Tuning a minibinder against a bacterial lysozyme

The target is a lysozyme from Alphaproteobacteria, and the sequence here may be just one domain of the protein. The binding site is a largely helical surface toward its C-terminal end, with both hydrophobic and polar side chains.

Target sequence: MTQNGFWHQHSLINLKKIKNRIKKNEGYINTPYYDQLGYRTIGYGHLIKKNEDFLEKKKYSEKYLGEIFENDFNKTIYDFKKNYANKGFKKNVQEVLIEMIFQLGINKTTKFKKFNKYLIEKKPHLAAMEMLNSLWYLQTPKRVELLINILLNHKNDKRKK

The starting design, a 63-residue minibinder: MEEEEDFEELRELAYELFGFDPDNDDEDDDLLKSFSGLNPDTRKKFLKILRRRLKNQEIDEDD

Modelled complex:
Amino acid sequence: MTQNGFWHQHSLINLKKIKNRIKKNEGYINTPYYDQLGYRTIGYGHLIKKNEDFLEKKKYSEKYLGEIFENDFNKTIYDFKKNYANKGFKKNVQEVLIEMIFQLGINKTTKFKKFNKYLIEKKPHLAAMEMLNSLWYLQTPKRVELLINILLNHKNDKRKK
Amino acid sequence: MEEEEDFEELRELAYELFGFDPDNDDEDDDLLKSFSGLNPDTRKKFLKILRRRLKNQEIDEDD
Repeated sequence: MTQNGFWHQHSLINLKKIKNRIKKNEGYINTPYYDQLGYRTIGYGHLIKKNEDFLEKKKYSEKYLGEIFENDFNKTIYDFKKNYANKGFKKNVQEVLIEMIFQLGINKTTKFKKFNKYLIEKKPHLAAMEMLNSLWYLQTPKRVELLINILLNHKNDKRKK
Repeated sequence: MEEEEDFEELRELAYELFGFDPDNDDEDDDLLKSFSGLNPDTRKKFLKILRRRLKNQEIDEDD
């Protein structure tokens, strides 16, 4: 596990907390199933690729599926760092982007142009509206609402009243 | 129509949650434009999210 936690105290995203939240939200199923959009899925929300050979009815070990999740999560972190790490985002915004990339992939995440613009402009309320105005919200409304709550609930400084 | 009421509630919630001045229309232009781009059911869901956030913010600050 290659994490930069020791060397980047000011960028300390609690990656273990984010990983555990993703696992909780995705759930765990040890045999292939179809998600609510009809995609073949296994483990902790891993979308089965055409070049992957998962047998229907076979139960796979949690160790094996956990390794697949670790690879999925590491790719998500790599994509986040490559595209967003130098933008000066607060911790809660970084957490939202990481989970969004895990769910949608980096290409779809970066194609939300107004959403990305509003994050850069430090207007998370407008970014949340773009999330609500998306096919993603229509498809998975509860997941998007959870991320909107994280986006709009930043506690890294006490609000002056 | 309920549409006017939803926009007025948005302004009030934005003031309470984000500090937007409801009397400064220039600061609200992107907010109102984005909100008007939502269908009416989605507007109500956004307001519900903001109401829940305001309630949770008050609970957290009353520690």

At the outset, binder F18 and F20 rest against target H125. On the binder's second helix, D30 and L31 meet target L126, while S34 and F35 meet target M129. Binder L38, in the following loop, touches target L132 and N133. The third helix lays T42, F46, I49 and R53 across target M129, L132, I148 and L152.

Each candidate mutates the best design so far and is compared with it. All structures and binding effects here are computed, and none is measured.

The first candidate is F20M, at a loop phenylalanine that lies against target H125. In silico, it should leave affinity about the same. The methionine only grazes H125 and the binder shifts its pose, so the ring seems dispensable in this setting. The starting design stays.

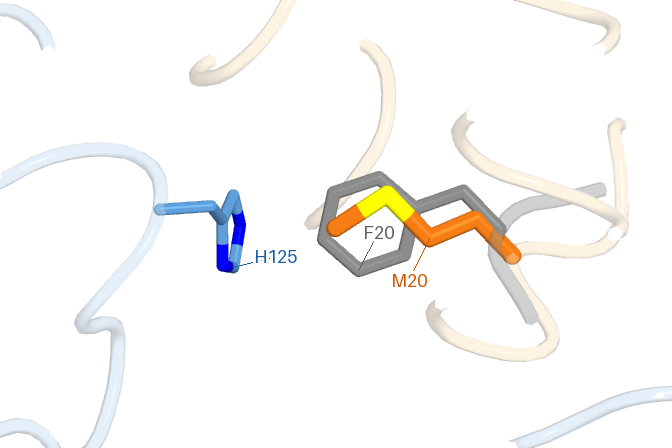
F20M beside target H125, with the old side chain in gray, the new one in orange and the target residue in blue. The close-ups each come from a single predicted structure, whose polar contacts are dashed; some don't hold up in repeat predictions, and the text doesn't count them.

S34T changes a second-helix serine that touches target M129. With it, the binder is predicted to bind more readily. The pose adjusts, and threonine contacts target L126 as well as M129. Its extra methyl group probably fills a little space between these hydrophobic side chains. S34T is carried forward.

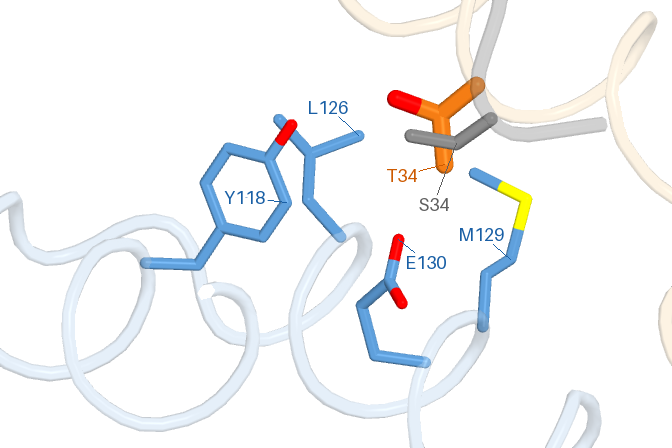
S34T with target Y118, L126, M129 and E130.

N24Y replaces a loop asparagine that has no lasting contact with the target. From what the model says, it likely has little effect on binding. Tyrosine finds no partner either, and a large ring presumably adds nothing when the target is out of reach. N24 stays.

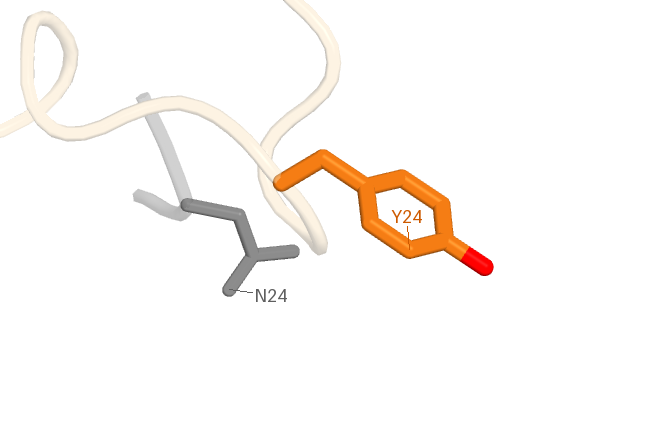
N24Y, with the old binder laid onto the new pose and no target residue near enough to draw.

Next come L31M and L38K together. Binder L31, in the second helix, now brushes target H125, L126 and M129, while L38 sits on target M129 and N133. Modelled in complex, this variant is seemingly a weaker binder. Yet M31 settles onto H125 and L126, K38 keeps the leucine's partners and adds a salt bridge to target E130, and binder K45 reaches target L132. These contacts do not explain the loss, though partly burying a charged lysine could be costly. Neither mutation is kept.

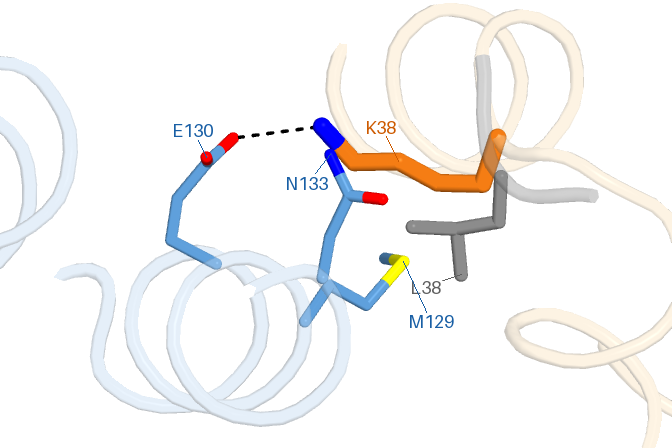
L38K with target M129, E130 and N133.

L50P alters a third-helix leucine in light contact with target L152. The mutation is predicted to compromise affinity severely, and the model cannot place the binder reliably. Proline lacks the backbone hydrogen that helical hydrogen bonding needs, so it probably distorts a helix bearing much of the interface. L50 stays.

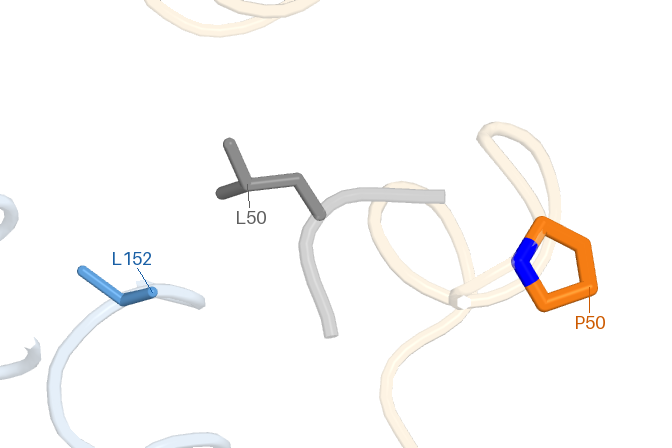
L50P laid onto the earlier design's pose, beside target L152.

D23E lengthens an acidic loop residue that does not engage the target. Once it is introduced, the modelled interaction persists at about the same strength. E23 also stays clear. Elsewhere, binder D60 gains a salt bridge to target K155 and binder L38 meets target L132, while binder T34 and I49 lose target L126 and L132, respectively. These changes may cancel out, and the mutation is left behind.

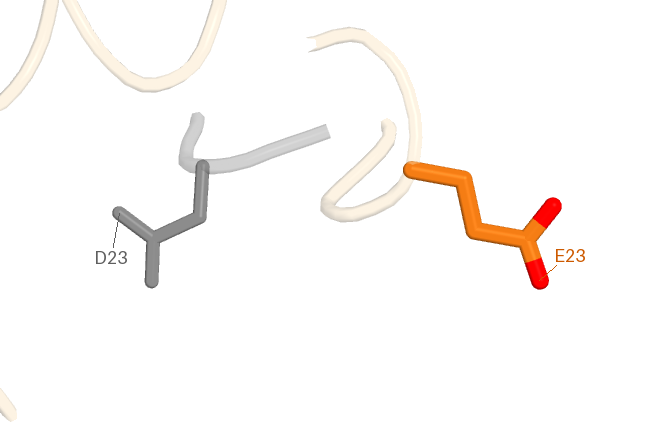
D23E, with the old binder laid onto the new pose and no target residue in drawing range.

T34W swaps out the threonine lying against target L126 and M129. In silico, it should lower affinity sharply. No dependable binding pose emerges. A space that accepts serine and favors threonine is probably too tight for tryptophan's double ring, and T34 is retained.

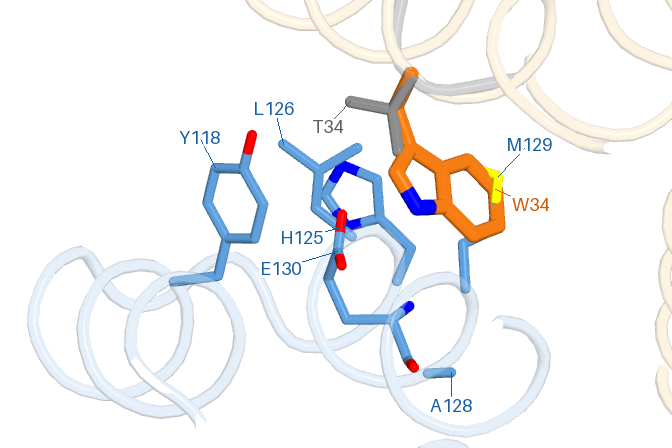
T34W laid onto the earlier design's pose, among target residues including H125, L126 and M129.

Another candidate combines E27Q, D28F, D30E and R53Q. In the binder's second helix, E27 grazes target K123, D28 has no regular partner, and D30 lightly touches target K123 and L126. In the third, R53 hydrogen-bonds to the backbone of target L152 and leans on N153. With all four, the binder is expected to bind more readily, and this becomes the best design so far.

In the shifted pose, E30 lies against K123 and L126 and forms a salt bridge with K123, despite the like charge of target E121 nearby. Q53 rests on L152, while Q27 and F28 make no stable target contact. Glutamate's longer reach is a plausible reason for the gain, but no single mutation can be credited.

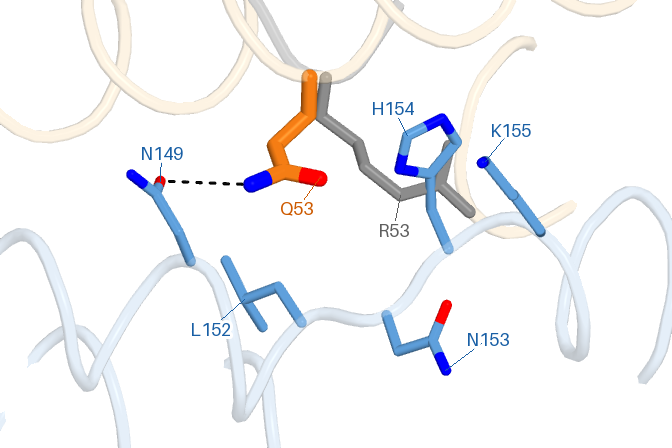
R53Q with target N149, L152, N153, H154 and K155.

L38F replaces the loop leucine that covers target M129 and N133. From what the model says, it likely diminishes binding greatly. Phenylalanine touches the same residues, so the contacts offer no explanation. Perhaps a rigid, flat ring fits less comfortably than leucine's branched tip. L38 stays.

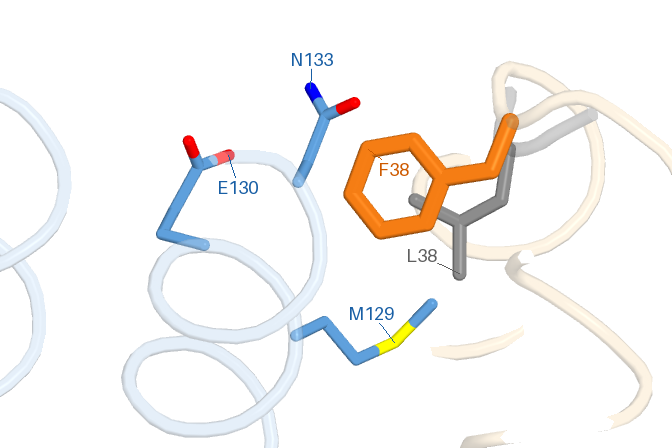
L38F with target M129, E130 and N133.

F20M is now paired with E30H. Binder F20 contacts target H125, and E30 has its salt bridge to target K123 and its contact with L126. The modelled variant is seemingly a much weaker binder and is dropped. M20 leaves H125, H30 only skims K123 and L126, and binder I49 loses target L132. Since F20M alone changed little, the lost salt bridge is a natural suspect, although that earlier comparison involved a different design.

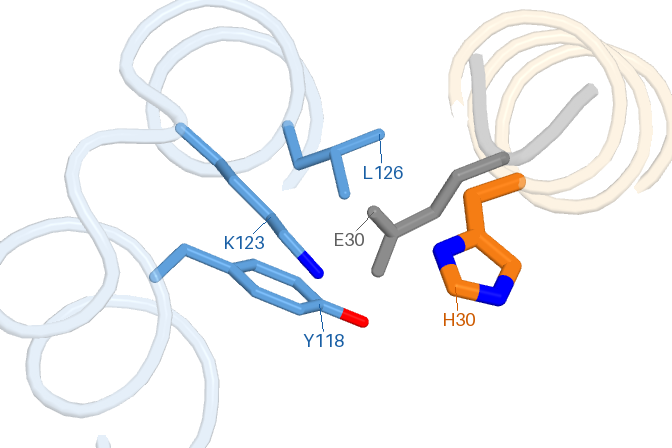
E30H with target Y118, K123 and L126.

D25R and Q27E change a loop residue and a second-helix residue, neither in steady contact with the target. The pair is predicted to compromise affinity and is not kept. The new side chains find no partners either. Binder Q53 gains a hydrogen bond to the backbone of target L152, but binder E30 no longer packs closely against target K123. Rearranging the nearby charges may unsettle that edge of the interface.

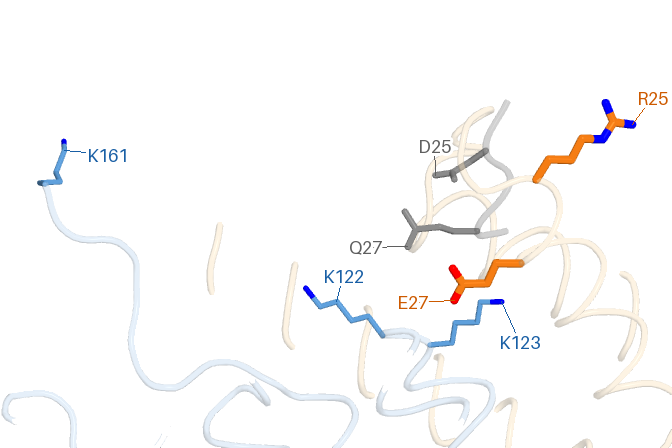
Q27E and D25R with target K122, K123 and K161.

L38V shortens the loop side chain that sits on target M129 and N133. Once it is introduced, the computed interaction weakens. Valine loses M129 and scarcely reaches N133, so it is probably too short. Taken with the phenylalanine result, this suggests that shape matters here beyond hydrophobicity. Leucine is retained.

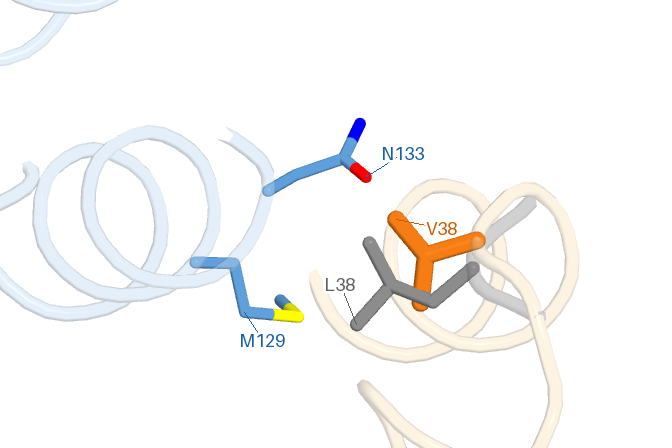
L38V with target M129 and N133.

The next candidate carries N24Q, T34F, T42F and Q53K. Binder N24 is off the interface, T34 touches target L126 and M129, T42 touches target L132, and Q53 touches target L152. In silico, the set should lower affinity drastically. There is no trustworthy pose from which to read contacts. A bulky ring at position 34 echoes T34W and may be responsible, but the other mutations cannot be cleared. All are discarded.

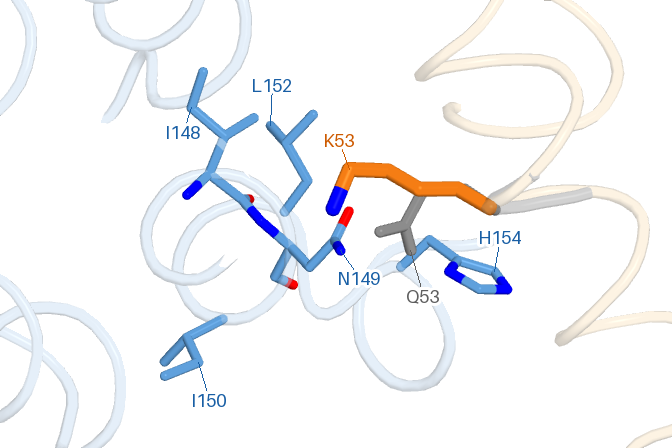
Q53K laid onto the earlier design's pose, near target residues including I148, N149 and L152.

L17F, L31P, L38R and R52A also arrive as a group. Binder L17, in the first helix, grazes target H154, and L31 now packs against target H125, L126 and M129. Binder L38 covers target M129 and N133, while R52, in the third helix, has no steady partner. So changed, the binder is predicted to bind far less readily, and its placement becomes uncertain. Proline inside the second helix is a likely cause, though losing leucine at 38 could contribute too. None is kept.

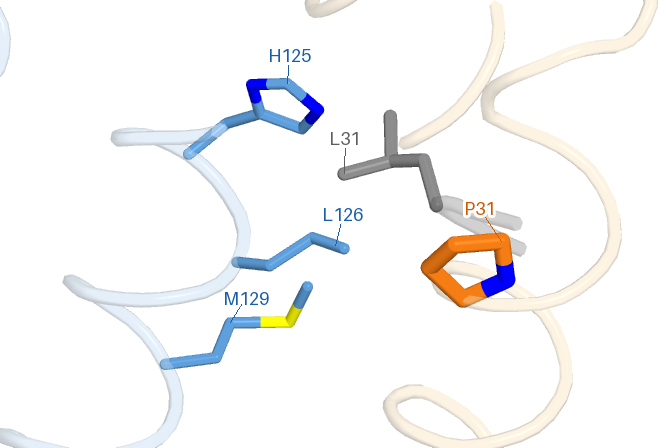
L31P laid onto the earlier design's pose, with target H125, L126 and M129.

G19Q adds a side chain at a loop glycine with no consistent target contact. From what the model says, it likely makes little difference to binding. Glutamine gains no hold on the target, so the loop appears to tolerate it without benefit. G19 stays.

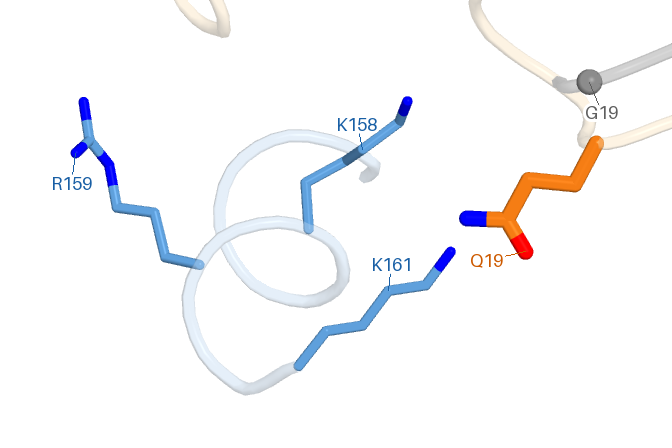
G19Q with target K158, R159 and K161.

T42L and I49L both lie in the third helix, where T42 contacts target L132 and I49 contacts target L132 and I148. Modelled with the target, this variant is seemingly a stronger binder, and both mutations are kept. L42 holds on to L132 and extends to target N133 and Y137, while L49 keeps the isoleucine's partners. Broader packing at 42 may help, as may leucine's greater preference for helices at both positions, but the two effects are not separated.

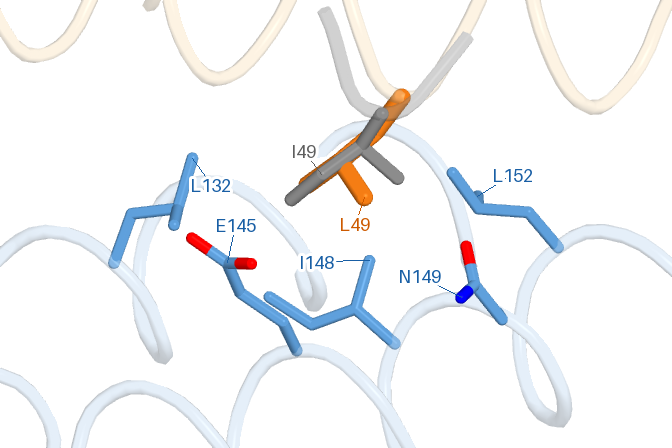
I49L with target L132, E145, I148, N149 and L152.

That candidate is the best overall. It carries E27Q, D28F, D30E, S34T, T42L, I49L and R53Q, and is predicted to bind far better than the starting design, with a confidently modelled interface.

Final sequence: MEEEEDFEELRELAYELFGFDPDNDDQFDELLKTFSGLNPDLRKKFLKLLRRQLKNQEIDEDD

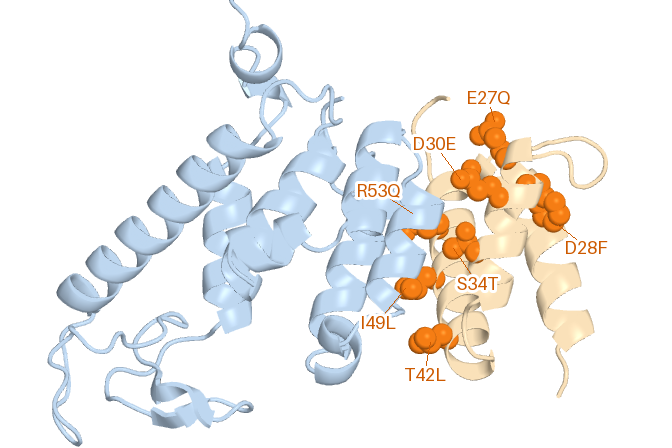
The final complex, with the target in pale blue, the binder in pale orange and side chains that differ from the start as orange spheres.

The predictions favor a binder that covers this target's hydrophobic residues with closely fitted side chains. Binder position 34 does best with a small threonine against target L126 and M129, and position 38 with leucine against target M129 and N133. Binder F35 and F46, never varied, also cover M129, while binder F18, F20 and L31 gather at target H125. Leucines at 42 and 49 are favored as a pair, spanning target L132, N133, Y137 and I148.

At the edges, the favored design is polar. Binder E30 pairs with target K123, and binder Q53 hydrogen-bonds to the backbone of target N149 and N153, although both entered as part of a group. The predictions argue against large rings at 34 or 38, a shorter side chain at 38, proline in the contact helices and, more tentatively, giving up the acid at 30. Single changes to loop residues that do not reach the target offer little expected gain.